Redesigning an antibody Fv against an archaeal RNA-binding protein

A glutamate projects from an acidic helix of the target, an RNA-binding protein from unclassified Candidatus Bathyarchaeota, and meets both chains of the starting antibody Fv. That helix and a neighbouring strand make up most of the site. All structures and effects on binding described here come from computational prediction, with no laboratory test behind them.

Target sequence: MAGEKPTVWIGKSGAAASTMNEIKRQLKAQGRVKIRVLRSALHERDMDEIASQVAEETSSSIIEVRGHTFILHKPKEPKKGL

Starting design: VH: EVQLVQSGAEVKKPGASVKVSCKASGYDITGHPIYWVRQAPGQGLEWIGEILPLTGKANFNEKFKSRATLTVDTSTSTAYLELSSLRSEDTAVYYCARRPGDGYWGQGTLVTVSS VL: DIQMTQSPSSLSASVGDRVTITCKASQNIGTFVAWFQQKPGKAPKGLIRSASTLESGVPSRFSGSGSGTDFTLTISSLQPEDFATYYCQQYGRKPLTFGQGTKVEIK

A model of the two together, with the target as the first chain:
Amino acid sequence: MAGEKPTVWIGKSGAAASTMNEIKRQLKAQGRVKIRVLRSALHERDMDEIASQVAEETSSSIIEVRGHTFILHKPKEPKKGL
Amino acid sequence: EVQLVQSGAEVKKPGASVKVSCKASGYDITGHPIYWVRQAPGQGLEWIGEILPLTGKANFNEKFKSRATLTVDTSTSTAYLELSSLRSEDTAVYYCARRPGDGYWGQGTLVTVSS
Amino acid sequence: DIQMTQSPSSLSASVGDRVTITCKASQNIGTFVAWFQQKPGKAPKGLIRSASTLESGVPSRFSGSGSGTDFTLTISSLQPEDFATYYCQQYGRKPLTFGQGTKVEIK
Repeated sequence: MAGEKPTVWIGKSGAAASTMNEIKRQLKAQGRVKIRVLRSALHERDMDEIASQVAEETSSSIIEVRGHTFILHKPKEPKKGL
Repeated sequence: EVQLVQSGAEVKKPGASVKVSCKASGYDITGHPIYWVRQAPGQGLEWIGEILPLTGKANFNEKFKSRATLTVDTSTSTAYLELSSLRSEDTAVYYCARRPGDGYWGQGTLVTVSS
Repeated sequence: DIQMTQSPSSLSASVGDRVTITCKASQNIGTFVAWFQQKPGKAPKGLIRSASTLESGVPSRFSGSGSGTDFTLTISSLQPEDFATYYCQQYGRKPLTFGQGTKVEIK
């Protein structure tokens, strides 16, 4: 596999504001982030639902959903429509 | 520029099926969910479901789950909603939309179900 | 299912007025709220996501606020092109649900 390790974890409380801000920071700095979803977050929602929700919040695209991880990507571009 | 272009208006009889297409252009659709919403005449908006093209997995409003199918053909960048066992109350404008972000919606497809 | 209740159902206002529309969720949904504008015969247009994040290309007179169950869309100085129906939508839990809409008319 890419050998990439998750750098953000989402647990029972979901993607809290601090978690969401860290995801945004890594997307801005590196253009991508690998996120681990703990089993406690999967009681009410599946991986695709969580990944889609986080991608929406961060204005990013989903480039992988595998097991209990997903990867978001955001090109290093100026904001659209400004 | 991002565009979502839907197939044309349809007239169907009760019991038939309809398949509405939504062709995306101006972006890579694989990592962006596409959701489907309808609006009956003079009424508000109702979510039907969504699909993530990357995985092909769909999530549905339970109201539609037994009759709706969402698919995507990534080679043509086209999403599809198929709704079966049509009734007159299914008469509505059907929209596709990209989530998240810029509020890109298709132009809508009027489906009229009448005997 | 999470109900989204908008207030008011309709309002009339003059150009330049500050307009406030509220939306109340039947359960805590964090900040997973979007706002849409729809003009007659047209598809909805996204205004706000994440309760307060302005969509690209939306005029700065539009703003959103709130978290948990109570959410607000504000138009700071109403313009003639702002007459429309406005919808809130929650996307925190399946099924996604919309408010019933608020019709804004210009006097």

Residues are numbered sequentially along each chain. Each mutant is compared with the parent sequence, meaning the best design so far.

1. As a variant of the parent sequence, light-chain Ser56Gly is predicted to be an equally effective binder. Neither residue at this CDR-L2 position keeps a steady contact with the target, so the hydroxyl appears dispensable. The change is not kept.

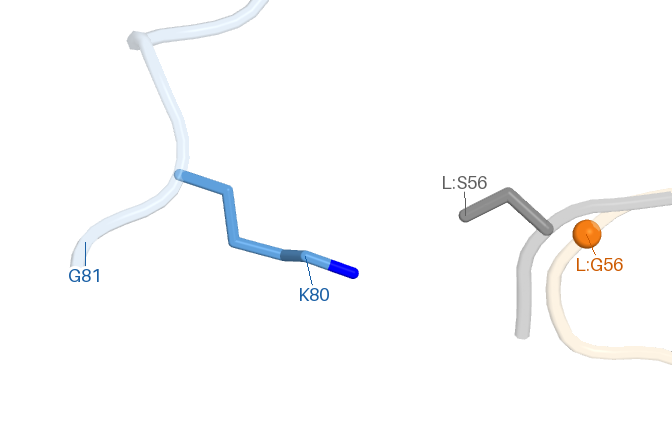
Light-chain Ser56Gly is shown with target Lys80 and Gly81, with the old side chain gray, the new one orange and target residues blue. Here and below, any dashes link polar atoms that lie close in one sampled model; the description keeps to bonds found in a majority of the models.

2. Heavy-chain Leu52Val + light-chain Phe32Leu + light-chain Tyr91Asn: predicted binding holds steady. The shorter valine only grazes target Ile62, and leucine keeps the phenylalanine's contact with target Glu57 but not Gln53. Asparagine trades the tyrosine's hydrogen bonds to those two residues for one to target Glu56, which heavy-chain Tyr35 now also bonds. Gains may offset losses, and the parent sequence stays.

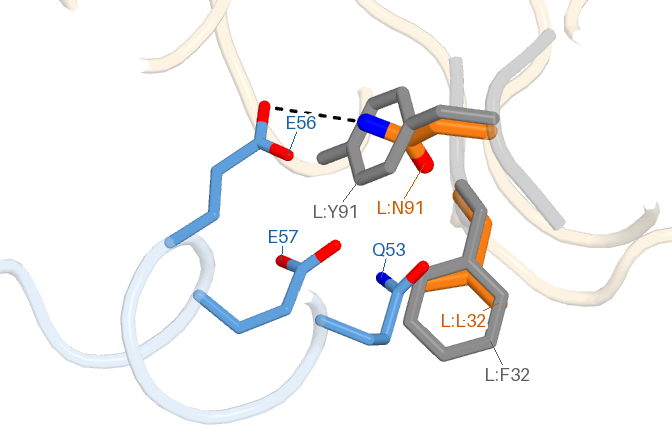
Light-chain Tyr91Asn and Phe32Leu are shown with target Gln53, Glu56 and Glu57.

3. The heavy-chain Leu52Tyr + light-chain Phe32Gln + light-chain Ser50Arg mutant is modelled as a far worse binder than the parent sequence. Originally, the leucine rests on target Ile62, the phenylalanine covers target Gln53 and Glu57, and the serine hydrogen-bonds to Glu57. Larger tyrosine and arginine side chains could crowd the interface, but the mutant cannot be placed reliably, so the cause is uncertain. It is discarded.

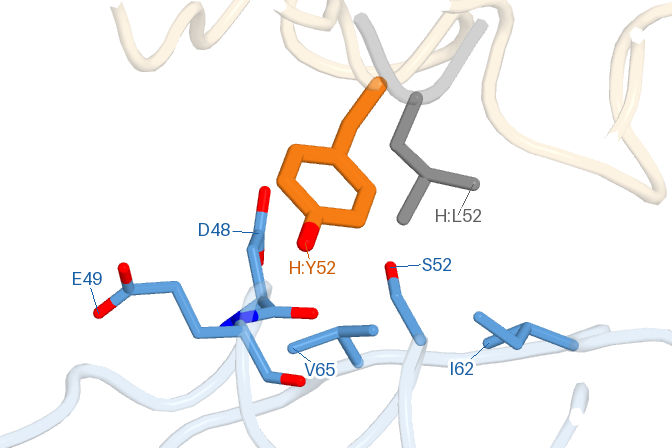
Heavy-chain Leu52Tyr is laid onto the earlier pose beside target Asp48, Glu49, Ser52, Ile62 and Val65.

4. Heavy-chain Asn59Phe + heavy-chain Asp102Asn + light-chain Tyr91Phe is worth a look, because it hardly moves predicted binding. Heavy-chain position 59 shifts from target Glu49 to Asp46 and Asp48, and the new asparagine just brushes target Glu56. Light-chain Phe91 still lies against Glu56 but loses the hydrogen bonds to target Gln53 and Glu57, which again seem replaceable. The parent sequence stands.

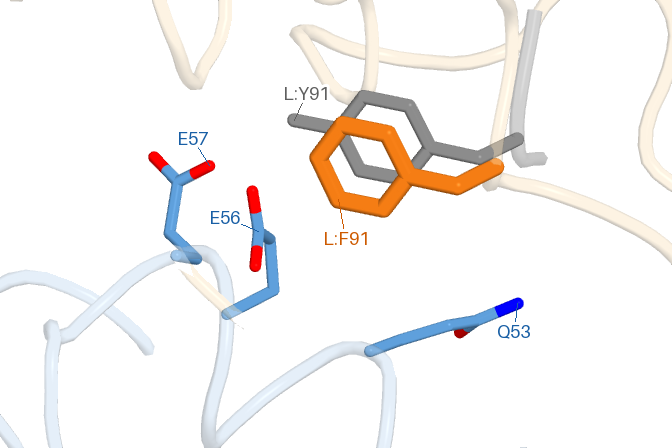
Light-chain Tyr91Phe is shown with target Gln53, Glu56 and Glu57.

5. If heavy-chain Pro33Ala + heavy-chain Lys57Tyr + light-chain Phe32Lys is introduced, the computed verdict is severe impairment. All three original residues lean on the target helix: proline at Ser52, lysine at Asp48, and phenylalanine at Gln53 and Glu57. No dependable arrangement emerges for the mutant, so contacts cannot show which loss matters. None of the changes is kept.

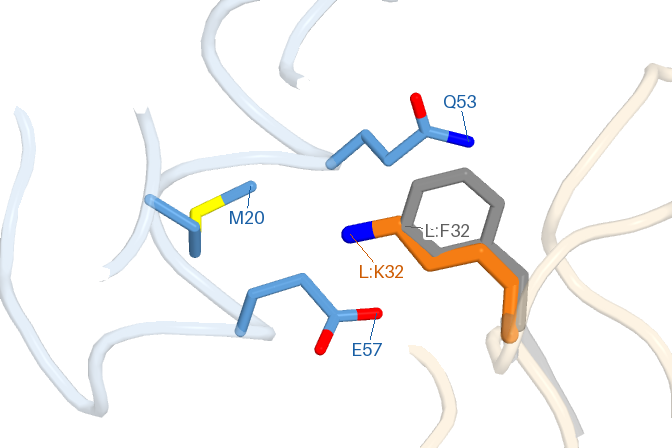
Light-chain Phe32Lys is laid onto the earlier pose beside target Met20, Gln53 and Glu57.

6. In terms of predicted binding, heavy-chain His32Gln + light-chain Lys94Tyr is an improvement over the parent sequence. Glutamine makes only faint contact with target Ser61, where histidine sat closely. In CDR-L3, tyrosine replaces a salt bridge to target Glu49 with packing and a backbone hydrogen bond to the same residue. A snug fit may be worth more than a flexible ion pair here, although the two changes are not separated. Both are carried forward.

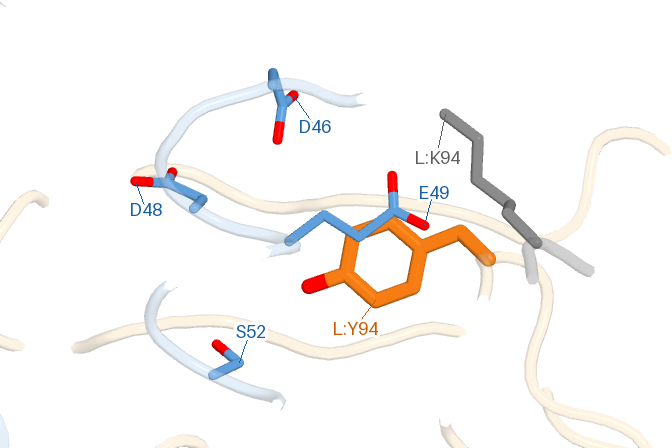
Light-chain Lys94Tyr is shown with target Asp46, Asp48, Glu49 and Ser52.

7. As a variant of the parent sequence, heavy-chain Gly31Asn + light-chain Arg93Ile is predicted to be a much weaker binder. The glycine formed a backbone-to-backbone hydrogen bond with target Ile62, while the arginine paired with target Glu44 and lay against Arg45. The Fv now docks differently, with asparagine bonding to target Ser52 and isoleucine skimming target Pro75 and Lys76. Either original residue may help set the orientation, and both stay.

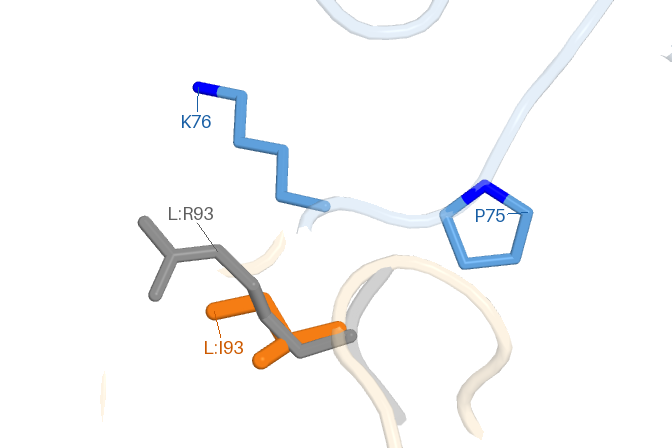
Light-chain Arg93Ile is shown near target Pro75 and Lys76, with the old binder laid onto the new pose.

8. Heavy-chain Thr30Ile + heavy-chain Leu54Ser + light-chain Arg93Thr: predicted binding deteriorates. The leucine's packing along target Ile62, Ile63 and Glu64 disappears, as does the arginine's salt bridge. The Fv again moves, bringing both new heavy-chain residues onto target Glu56 and the new threonine onto target Lys76. Both displaced mutants lack light-chain Arg93, which suggests a role for it without proving one. The parent sequence is retained.

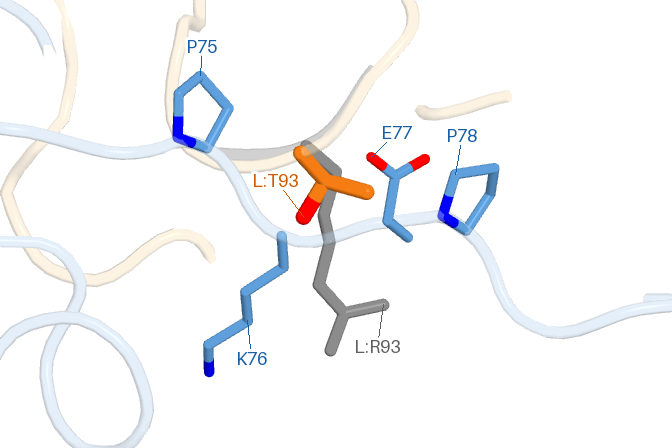
Light-chain Arg93Thr is shown near target Pro75, Lys76, Glu77 and Pro78, with the old binder laid onto the new pose.

9. The light-chain Gly92Phe mutant is modelled as a better binder than the parent sequence. Its backbone hydrogen bond to target Gln53 persists, and the ring adds no steady contact, so the benefit seems indirect, perhaps through a less flexible CDR-L3. Heavy-chain Arg99 gains a hydrogen bond to the backbone of target Ser52. Light-chain Arg93 loses its salt bridge to target Glu44, so that pairing appears unnecessary. The change is carried forward.

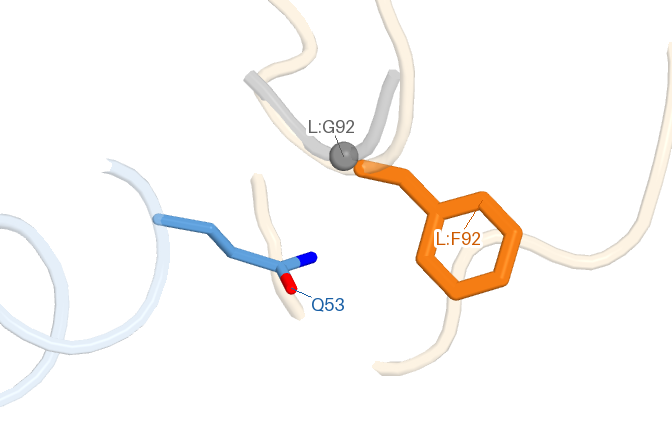
Light-chain Gly92Phe is shown with target Gln53.

10. Heavy-chain Gly31Thr + Gln32His + Pro100Gly is worth a look, because it improves predicted binding. Threonine preserves the backbone pairing with target Ile62, and the restored histidine both touches and hydrogen-bonds target Ser61. Where proline only rested on target Glu56, glycine bonds to it through the backbone, plausibly because it has the amide hydrogen that proline lacks. Heavy-chain Glu50 also gains a bond to target Ser52. The credit cannot be divided, and all three changes enter the parent sequence.

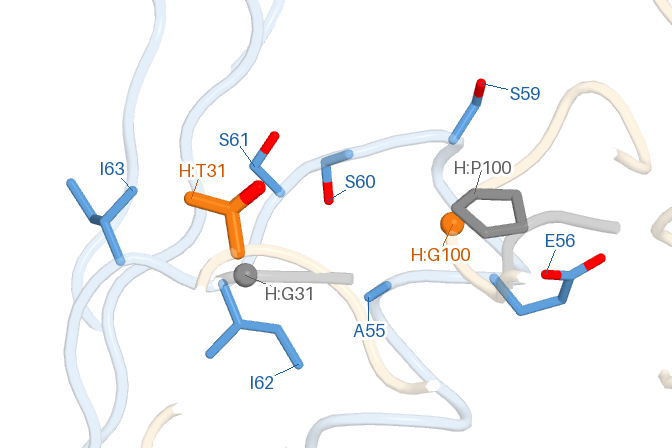
Heavy-chain Pro100Gly and Gly31Thr are shown with target residues including Glu56, Ser61 and Ile62.

11. If heavy-chain Pro33Ser + Gly100Lys is introduced, the computed verdict is impairment. Serine hydrogen-bonds to target Ser52 but gives up the proline's packing there and on target Ile62. Lysine settles against target Ser59 without the backbone bond to Glu56, and heavy-chain His32 switches its bond from target Ser61 to the Ser60 backbone. The new contacts apparently fail to repay the old, and the mutant is dropped.

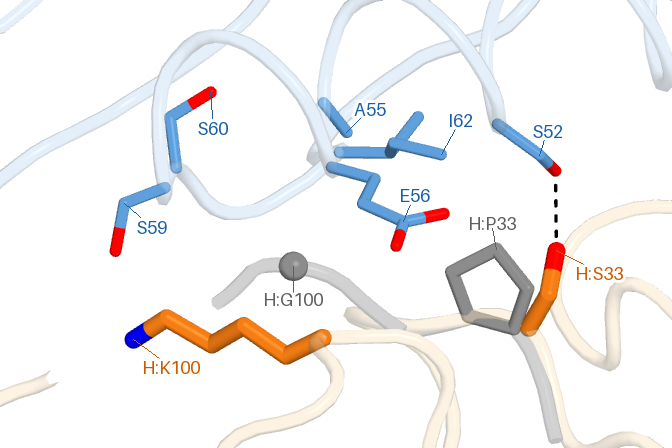
Heavy-chain Gly100Lys and Pro33Ser are shown with target residues including Ser52, Glu56, Ser59 and Ile62.

12. In terms of predicted binding, heavy-chain His32Arg + heavy-chain Gly100Pro + light-chain Tyr94Lys is a large step backward. Arginine loses the hydrogen bond to target Ser61, and proline the one to target Glu56. Heavy-chain Thr31 and Pro33 also release target Ile62. The new lysine keeps hold of target Glu49 and adds a salt bridge to target Asp46, but charge pairing seems a poor substitute for well-seated heavy-chain loops. The parent sequence stays.

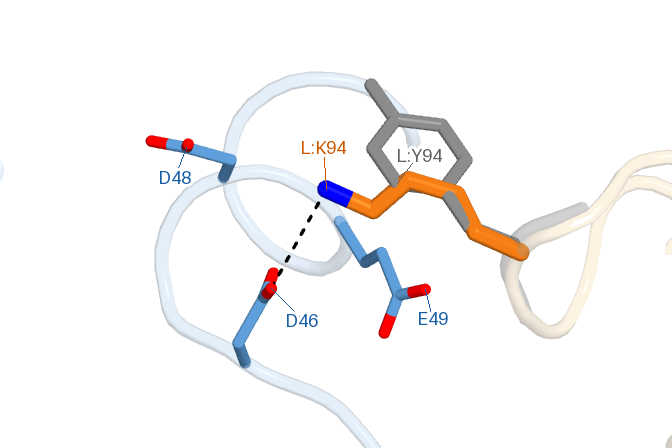
Light-chain Tyr94Lys is shown near target Asp46, Asp48 and Glu49, with the old binder laid onto the new pose.

13. As a variant of the parent sequence, heavy-chain Arg99Gly + light-chain Phe32Ile is expected to be a much weaker binder. Glycine forfeits the salt bridge to target Glu56 and the contacts with target Ser52. Isoleucine reaches only target Gln53, whereas the ring also spanned Ala15 and Glu57. The CDR-H1 bonds to target Ser61 and Ile62 vanish too, suggesting that the damage spreads across the interface. Neither change is kept.

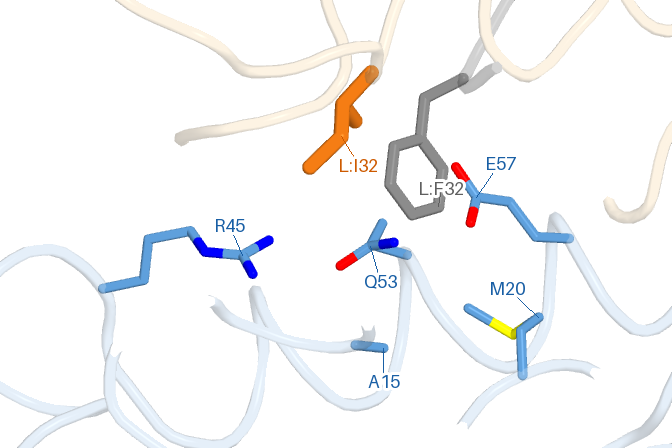
Light-chain Phe32Ile is shown with target Ala15, Met20, Arg45, Gln53 and Glu57.

14. Light-chain Arg49Ala: predicted binding holds steady. This framework arginine touches target Ser59 but also lies near the positively charged target Lys74, so removing it may cancel a contact and a repulsion together. Light-chain Thr31 and Ser50 gain hydrogen bonds to target Glu57 and Lys24, respectively. The parent sequence keeps its arginine.

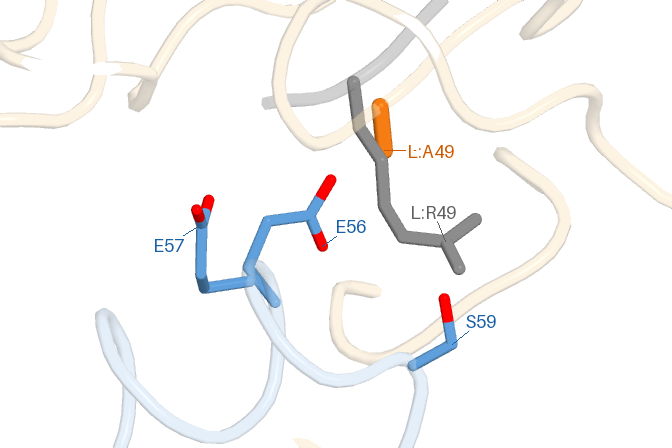
Light-chain Arg49Ala is shown with target Glu56, Glu57 and Ser59.

15. The heavy-chain Pro33Leu + light-chain Phe32Ile mutant is modelled as a far worse binder than the parent sequence. Leucine retains contact with target Ser52 but not Ile62, and isoleucine again meets only target Gln53. Heavy-chain His32 and Glu50 lose their bonds to target Ser61 and Ser52. Proline may be shaping CDR-H1, though the isoleucine could equally be responsible. The mutant is set aside.

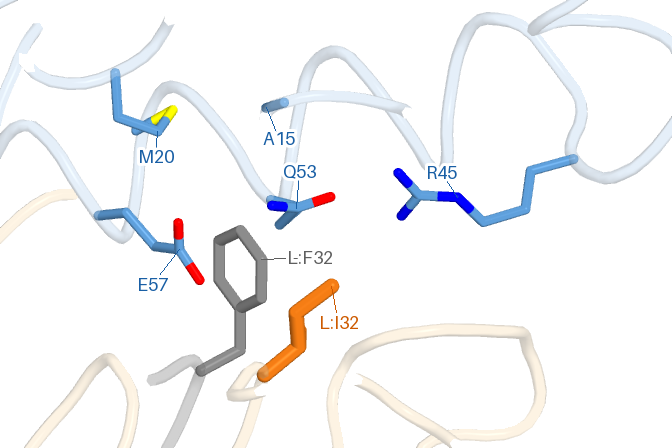
Light-chain Phe32Ile is drawn among target Ala15, Met20, Arg45, Gln53 and Glu57.

16. Heavy-chain His32Gln is worth a look, because it leaves predicted binding about where it was. The hydrogen bond to target Ser61 goes, while heavy-chain Gly101 gains a backbone pairing with target Ser60. This isolated swap suggests that the gains in mutants 6 and 10 came mainly from their other changes. Histidine remains.

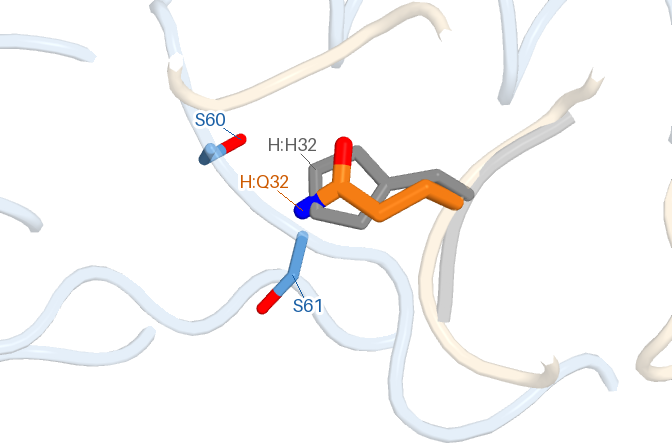
Heavy-chain His32Gln is shown with target Ser60 and Ser61.

17. If light-chain Ser50Gly is introduced, the computed verdict is no appreciable change. Glycine cannot make the serine's side-chain hydrogen bond to target Glu57 and scarcely reaches that residue. The bond seems to contribute little, perhaps because water can replace it. The parent sequence is unchanged.

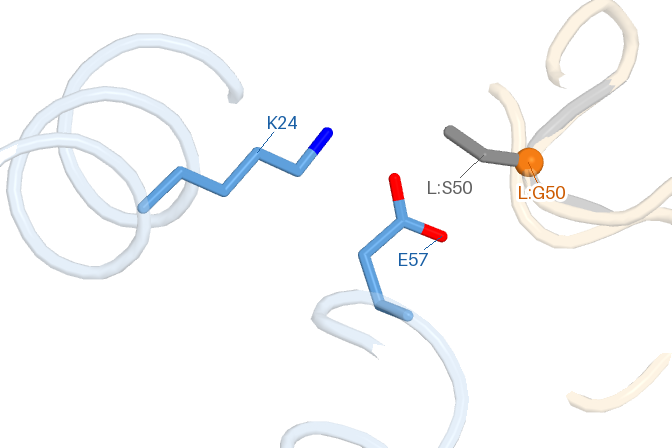
Light-chain Ser50Gly is shown with target Lys24 and Glu57.

The best design overall is mutant 10, which is predicted to bind far better than the start, with a confidently modelled interface. It carries heavy-chain Gly31Thr + Pro100Gly and light-chain Gly92Phe + Lys94Tyr.

Final design: VH: EVQLVQSGAEVKKPGASVKVSCKASGYDITTHPIYWVRQAPGQGLEWIGEILPLTGKANFNEKFKSRATLTVDTSTSTAYLELSSLRSEDTAVYYCARRGGDGYWGQGTLVTVSS VL: DIQMTQSPSSLSASVGDRVTITCKASQNIGTFVAWFQQKPGKAPKGLIRSASTLESGVPSRFSGSGSGTDFTLTISSLQPEDFATYYCQQYFRYPLTFGQGTKVEIK

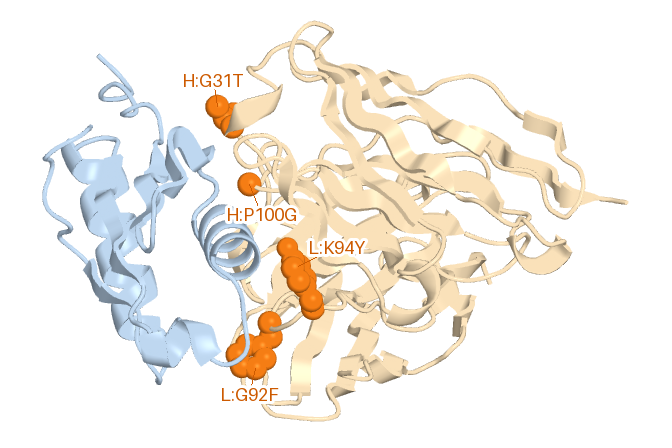
The whole final complex is shown with the target pale blue, the binder pale orange and the side chains that differ from the start as orange spheres.

The predictions favor a binder that holds the target's helix and strand together. At target Glu56, they favor heavy-chain Arg99 for a salt bridge and glycines at heavy-chain 100 and 101 for backbone hydrogen bonds. Around target Ile62, they favor the backbone pairing of heavy-chain Thr31, the compact ring of heavy-chain Pro33 and hydrophobic packing from heavy-chain Leu54. Along the helix, they favor aromatic residues at light-chain 32, 92 and 94, although leucine at light-chain 32 is tolerated in one combination. Of these preferences, only light-chain Phe92 rests on a change made alone.

There is more predicted freedom at heavy-chain 32, where histidine and glutamine both serve, and at light-chain 49, 50, 56 and 91. The changes to avoid, all judged in combinations, are replacing heavy-chain Pro33, heavy-chain Arg99 or light-chain Arg93, and putting isoleucine, glutamine or lysine at light-chain 32. Although the site is acidic, no mutant that introduces lysine or arginine improves predicted binding, so close packing and backbone hydrogen bonds should not be traded for extra positive charge.